# A helical minibinder against a bacterial molybdenum cofactor carrier

The starting design is a 70-residue helical minibinder that sits against a loop-rich patch of its target, a bacterial molybdenum cofactor carrier.

Target sequence: MALTIVSGGQSGVDRAALDAAMALGLDVVGWCPAHRWAEDGPIPGRYPLRETPSADPAERTRWNVRDSDATLVVAPAAPSGGTALTLEVAHDLGRPRLVVPPDPDRLGEAADWAAHVVPEAGRLNVAGPRESEAPGVYVAARAWLTDLFTRLRQR

Starting binder sequence: QSKEFDEKMRRGNAILLEFFNENGTLNPEALEKYDDEELIELLLEIKKAWSNKDFEKYFEVADKIEEKLQ

Backbone model:
């Protein structure tokens, strides 16, 4: 088991990545805001996330991109808000990035990309909208990410 | 963050974790033994304050909830 999944713990895509990875037995890490802030309540303690000094979500976003080899954004529509910040930070730090919807037709593209840019024992940051920004995204992203991580774990 | 602020956050967060499911909805089993409509209103209020990052209000409502739980 070599791949580590990085997430900020927010509702929606962040939470989906944690749940998908943990269900598959992958290592997970990540930074979350001070006091484990997420829109749906404090991030449950079972997620092994560390708090940044600031409650500003931008700080944990920067630290998660910084601490990863690559950043995957899973978004049903054009990124905005914190998701757009994630892309900007990845660009500024020269980290590979990919934006895809949680569409089965895009799974192969995402798998090929991740295999190229994330080393075998590397870290993949996963980001995307909060559940409130894209209702239903947690369920869609969890299913899609489970398929992705299954392919990536088999290396 | 001051030690006092962190303590107040921890107390409020414990309330949220006790009375709300992970999906953000009220936990009816946690409320069953209290039978108190005002407690429900306070819980909805503290959840809203959390979501808005209105921590002054968050601490104020947490104090009121703790008084009712005594």

Along the binder's helix 1, Phe5, Asp6 and Met9 gather around target His35, while Asn13 hydrogen-bonds to that residue's backbone and joins Leu16 against target Pro42. From the following loop, Glu22 rests on target Pro44 and forms a salt bridge with target Arg46.

On the binder's helix 3, Trp50 lies against target Trp37, Gly41 and Pro42. It also shares with Lys47 and Ser51 the hydrogen bonding to the target's Trp37 to Asp40 stretch, and binder Lys53 leans on Trp37 from the next loop.

All structures and outcomes described here are computed predictions, and none comes from an experiment. Each step mutates the best design so far, called the reference, and is compared with it.

## Step 1: L16P

L16P is strongly disfavored by the calculation. Binder Leu16 covers target Pro42, whereas the proline variant cannot be placed reliably on the target. Proline lacks the backbone NH that a helix needs, so it probably distorts helix 1 as well as removing a hydrophobic contact.

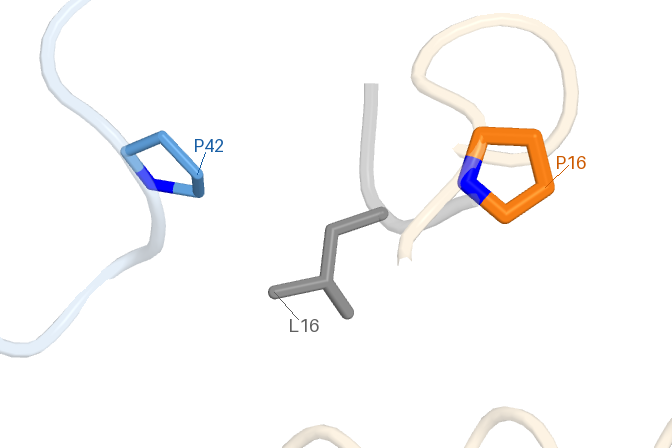
L16P laid onto the earlier design's pose near target Pro42, with the old side chain in gray, the new one in orange and the target residue in blue. Here and below, any dashes link polar atoms that lie close in one sampled model; only those that persist from model to model count as bonds in the text.

## Step 2: N13Q

The calculation is indifferent to N13Q, and the reference keeps Asn13. The longer amide in helix 1 makes the same hydrogen bond to the backbone of target His35 and still touches Pro42. Binder Asp6 slips off His35 at no evident cost.

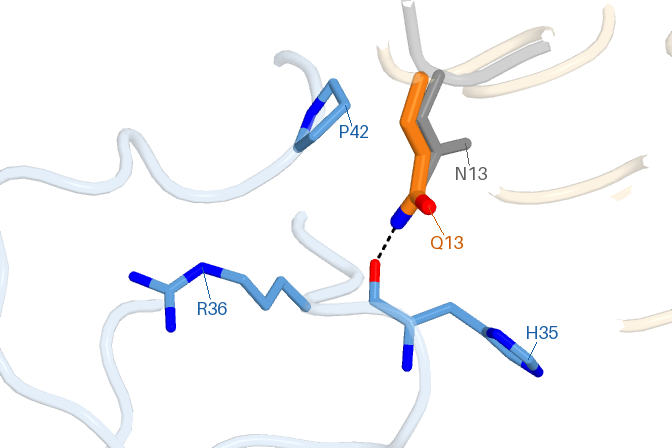
N13Q with target His35, Arg36 and Pro42.

## Step 3: K47N

K47N comes out level with the reference and is not kept. The shorter asparagine in helix 3 gives up the lysine's hydrogen bond to the backbone of target Asp40, and binder Asp6 again leaves target His35. Both contacts therefore appear dispensable.

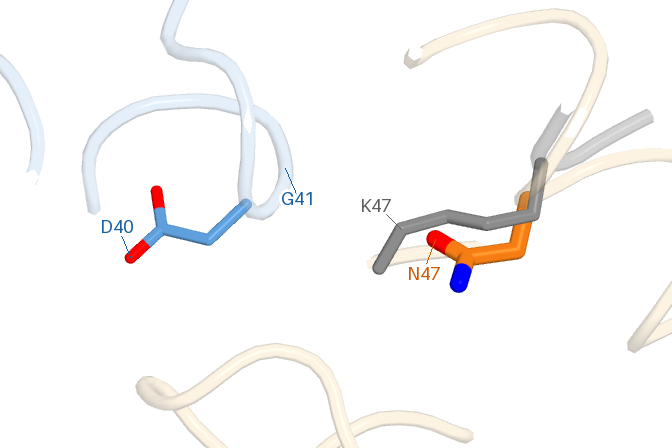
K47N beside target Asp40 and Gly41.

## Step 4: L16Y

L16Y is favored by the calculation and becomes the reference. Where leucine touches only target Pro42, tyrosine spreads over Gly41 and Pro42 and hydrogen-bonds to the backbone of Asp40. Glycine leaves the backbone exposed and proline pairs well with aromatic rings, which may explain the gain.

Elsewhere, binder Glu22 adds a backbone hydrogen bond to target Arg15. Binder Lys47 and Ser51 lose their bonds to the target backbone, and Asp6 its contact with target His35.

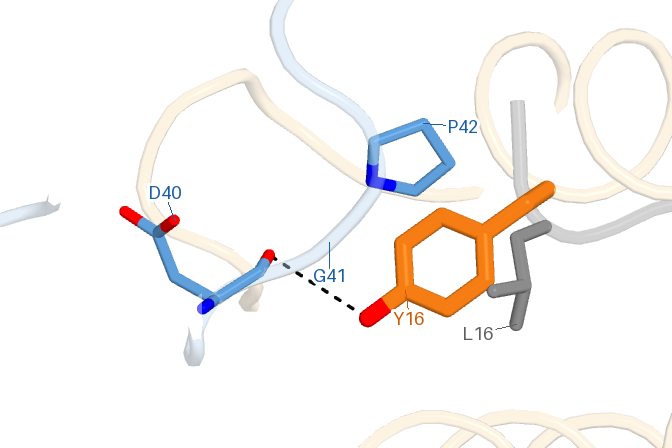
L16Y with target Asp40, Gly41 and Pro42.

## Step 5: F5A

The calculation disfavors F5A. The Phe5 ring in helix 1 lies against target His35, and alanine is too short to replace it. Binder Trp50 picks up target Arg36, while binder Glu22 loses its bond to target Arg15. The missing cover on the histidine is the likeliest cause, and Phe5 stays.

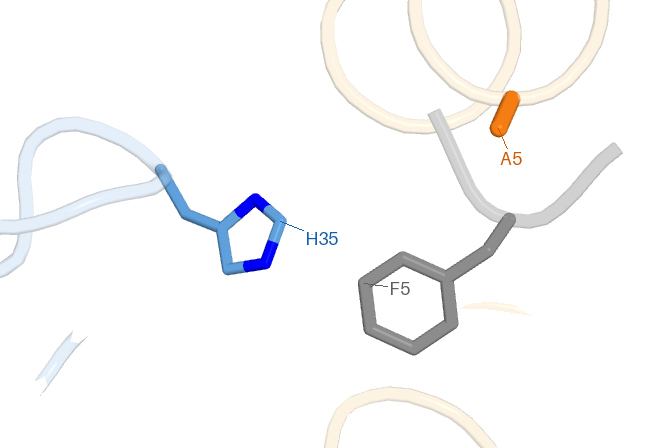
F5A next to target His35.

## Step 6: S51W

S51W is neither favored nor disfavored, so Ser51 remains. In the reference, this helix 3 serine only grazes target Trp37 and Glu39. Tryptophan settles against Glu39, but a large ring may have little to gain beside a charged loop residue.

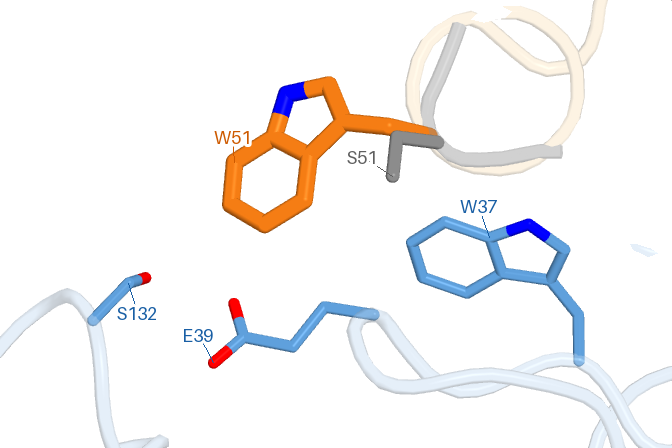
S51W with target Trp37, Glu39 and Ser132.

## Step 7: F55I

F55I is disfavored and is dropped. Binder Phe55 reaches from helix 4 to target Trp37, while isoleucine holds no lasting contact with the target. Binder Trp50 also loses its backbone hydrogen bond to Trp37, suggesting that the phenyl ring helps seat the surrounding interface.

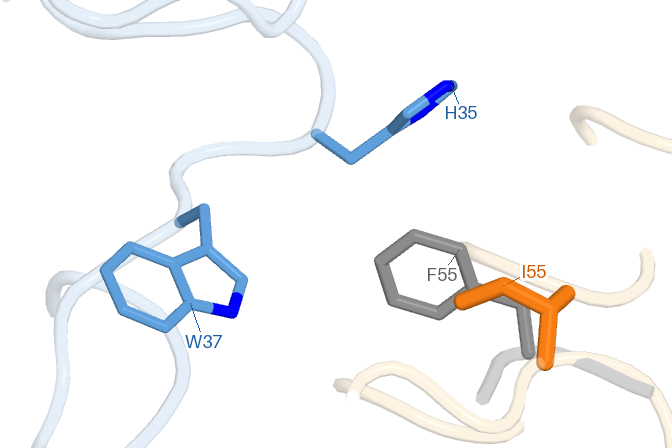
F55I near target His35 and Trp37.

## Step 8: Q1M

Q1M makes no appreciable difference to the calculation and is not carried forward. Gln1, at the binder's N-terminus, only brushes target His35, and methionine finds no stable partner. There seems to be little to lose here, and nothing for a hydrophobic chain to grip.

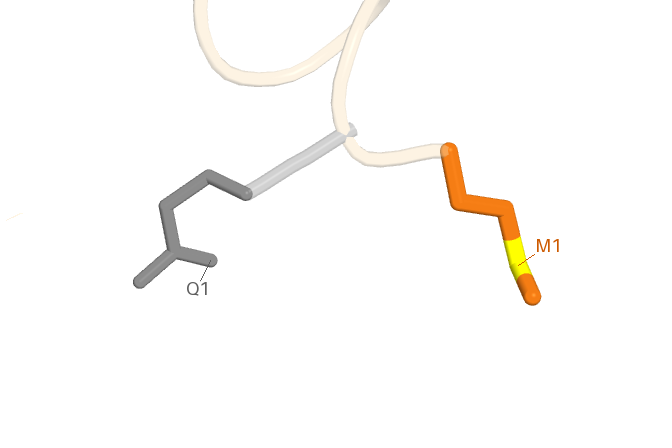
Q1M with the old binder laid onto the new pose and no target residue close enough to be drawn.

## Step 9: Y16H

Y16H is disfavored by the calculation, leaving Tyr16 in place. Histidine still lies on target Gly41 and Pro42, but the hydrogen bond to the Asp40 backbone disappears, as does the one from binder Glu22 to target Arg15. A ring alone is apparently not enough, and tyrosine's greater reach and less polar face may both matter.

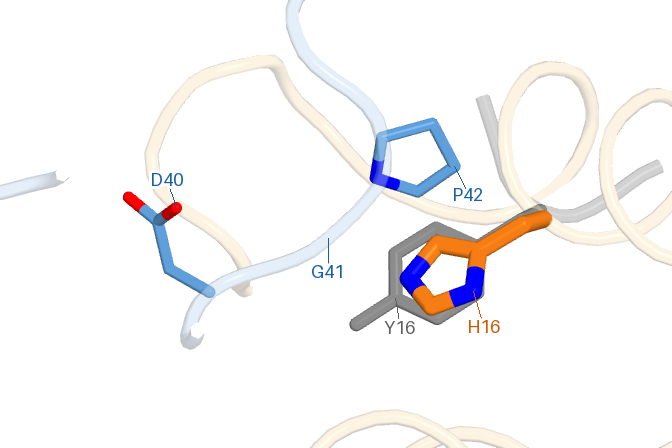
Y16H with target Asp40, Gly41 and Pro42.

## Step 10: K53E

The calculation disfavors K53E, and the reference stands. Both side chains rest on target Trp37, so the contacts do not explain the result. One possibility is that a carboxylate suits the electron-rich indole less well than lysine's longer, positively charged chain does.

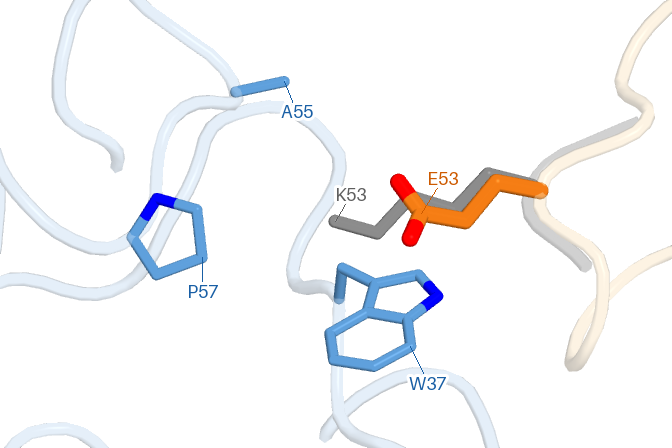
K53E with target Trp37, Ala55 and Pro57.

## Step 11: M9I+N23I

Together, M9I+N23I are disfavored, and neither is kept. Ile9 in helix 1 touches target His35 as methionine does, and binder loop position 23 stays at the fringe of target Asp40. Binder Asn13 regains a hydrogen bond to the His35 backbone, but binder Phe55 comes away from target Trp37. That loss may contribute, though it cannot be assigned to either mutation.

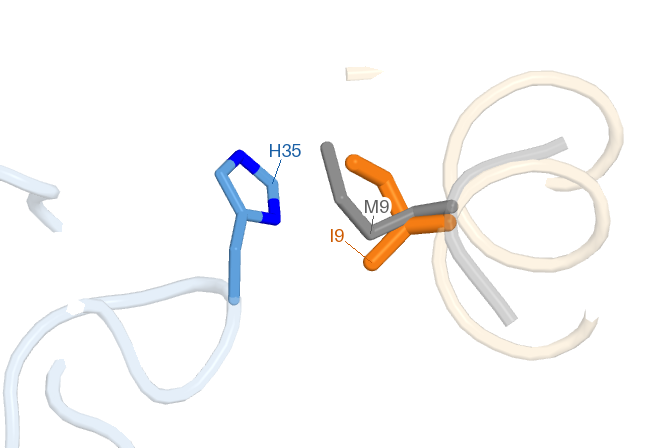
M9I beside target His35.

## Step 12: K53M

K53M is favored and joins L16Y in the reference. Methionine keeps the loop's contact with target Trp37 and extends to target Pro57, while binder Ser51 recovers its hydrogen bond to the backbone of target Glu39. A flexible, uncharged side chain plausibly suits these nonpolar rings better than either lysine or glutamate.

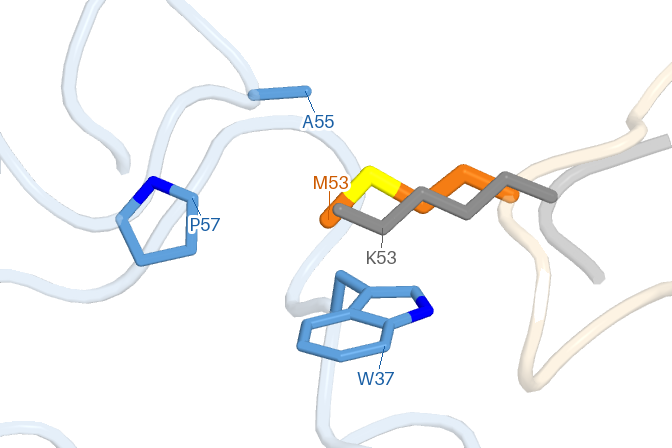
K53M with target Trp37, Ala55 and Pro57.

## Step 13: E22Y

The calculation strongly disfavors E22Y, so Glu22 stays. This loop glutamate pairs with target Arg46, rests on Pro44 and makes a backbone hydrogen bond to Arg15. With tyrosine, no dependable binding arrangement emerges. Loss of the charge pair is a reasonable explanation, although the added bulk could also interfere.

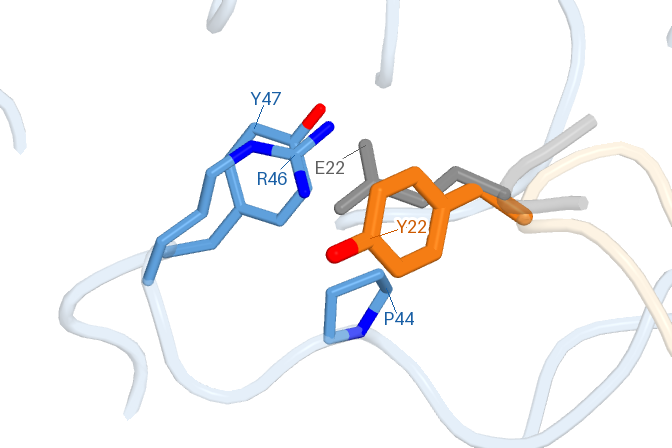
E22Y with target Pro44, Arg46 and Tyr47.

## Step 14: N13Q

On the reference carrying Tyr16 and Met53, N13Q is favored and is adopted. Either amide touches target Pro42, and the other changes are all losses: binder Gln1 leaves target His35, Met53 leaves target Pro57, and Tyr16 no longer bonds to the backbone of target Asp40.

The contacts do not account for the gain. Since the same mutation is neutral in step 2, its effect seems to depend on the rest of the binder.

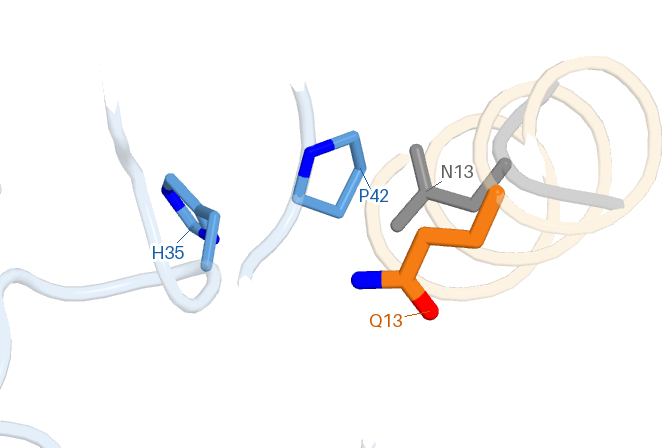
N13Q with target His35 and Pro42.

## Step 15: N23G

N23G is disfavored and is set aside. Neither residue does more than skim target Asp40. Binder Gly24 gains a backbone-to-backbone hydrogen bond with Asp40, and binder Met53 and Phe55 reach target Pro57 and Ala55, respectively. The added contacts leave the outcome unexplained, but glycine may make the loop that carries Glu22 too flexible.

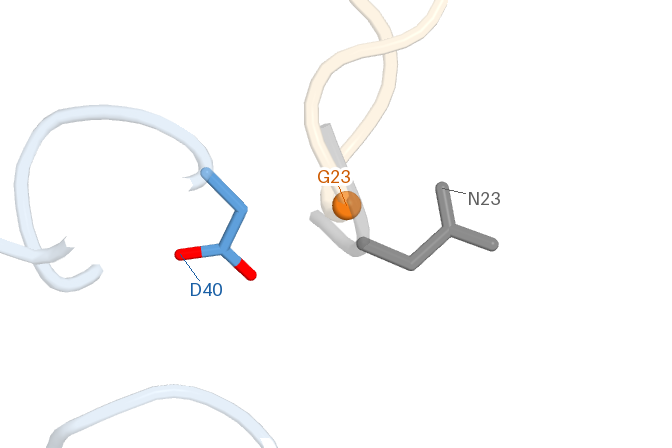
N23G near target Asp40.

## Step 16: Q1E+D6K

The calculation favors Q1E+D6K, and both mutations enter the reference. Glu1 turns a glancing contact with target His35 into a hydrogen bond, and binder Met53 returns to target Pro57. Position 6 in helix 1 has no persistent target contact before or after.

A carboxylate is a good partner for a histidine NH, while Lys6 could help through the binder's own charge balance. Neither mutation is tested alone, so the gain belongs to the pair.

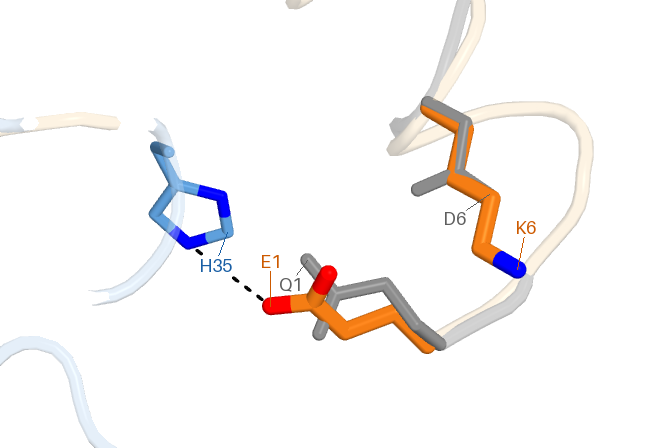
Q1E+D6K with target His35.

## Step 17: M53K

The reversion M53K is disfavored, and Met53 is retained. Lysine still meets target Trp37 but loses Pro57. This mirrors step 12 and supports the inference that a nonpolar side chain fits this spot better than a charged one.

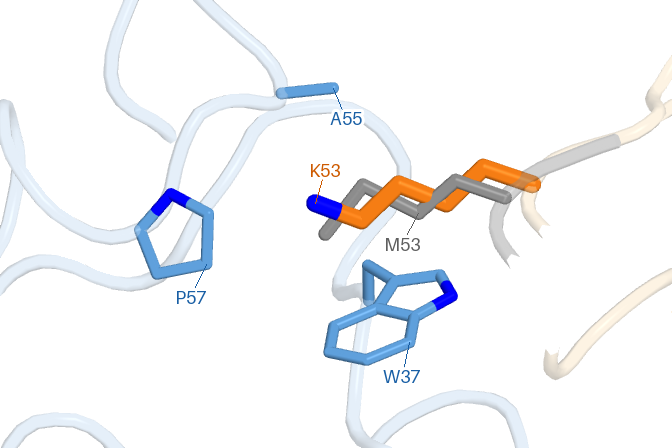
M53K with target Trp37, Ala55 and Pro57.

## Step 18: E22H

E22H is heavily disfavored by the calculation and is discarded. Histidine preserves the contact with target Pro44 but loses the salt bridge to Arg46. Taken with E22Y, this suggests that the negative charge is what matters at binder position 22, and that packing alone cannot replace it.

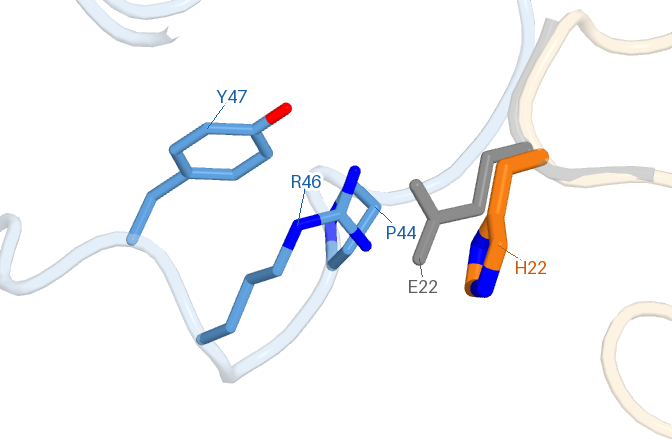
E22H with target Pro44, Arg46 and Tyr47.

## Step 19: F5I+Y16S

F5I+Y16S is disfavored by a wide margin, leaving the reference unchanged. Ile5 scarcely reaches target His35, and Ser16 loses target Gly41 and keeps only a faint touch on Pro42. Binder Glu1 also loses its hydrogen bond to His35. The cost cannot be divided between the mutations, but it agrees with steps 5 and 9, where a smaller residue at either helix 1 position is disfavored.

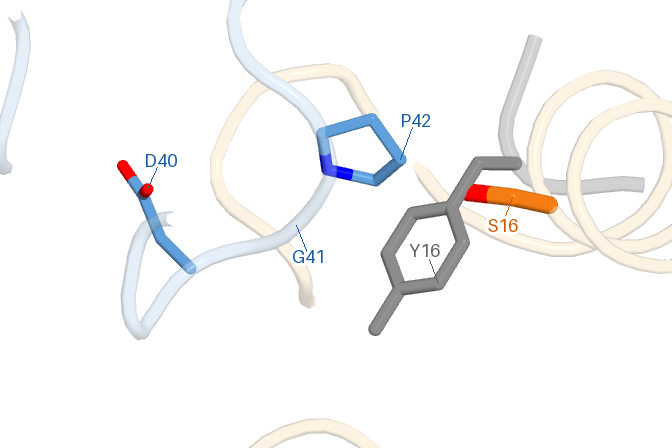
Y16S with target Asp40, Gly41 and Pro42.

## Final design: Q1E+D6K+N13Q+L16Y+K53M

The best design overall is the reference set in step 16. The calculation strongly favors it over the starting design and predicts its interface with confidence.

Final binder sequence: ESKEFKEKMRRGQAIYLEFFNENGTLNPEALEKYDDEELIELLLEIKKAWSNMDFEKYFEVADKIEEKLQ

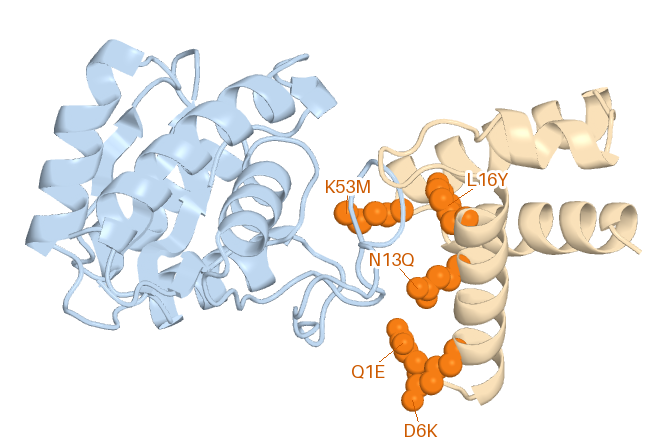
The whole final complex, with the target in pale blue, the binder in pale orange and the side chains that differ from the start as orange spheres.

## What the predictions favor against this target

The predictions favor a binder that covers the target's exposed loop rings with aromatic and other nonpolar side chains. Target His35 takes binder Phe5 and Met9, target Gly41 and Pro42 take Tyr16, and target Trp37 takes Phe55 and Met53, the latter also reaching Pro57. Binder Trp50 spans these patches and hydrogen-bonds to the target loop. It looks central, although no step tests it.

Among polar residues, the clearest preference is for glutamate at binder position 22, opposite target Arg46. Gln13 beside target Pro42 is favored once Tyr16 and Met53 are present, and Glu1 at target His35 is favored in combination with Lys6. The replacements tried at binder positions 47 and 51 make little difference.

The predictions argue against proline at binder position 16, smaller side chains in place of Phe5, Tyr16 or Phe55, a charged residue at 53, glycine at 23, and trading Glu22 for a neutral ring. Extra contacts alone do not ensure stronger predicted binding, which appears to depend more on matching each side chain's chemistry to the target surface it meets.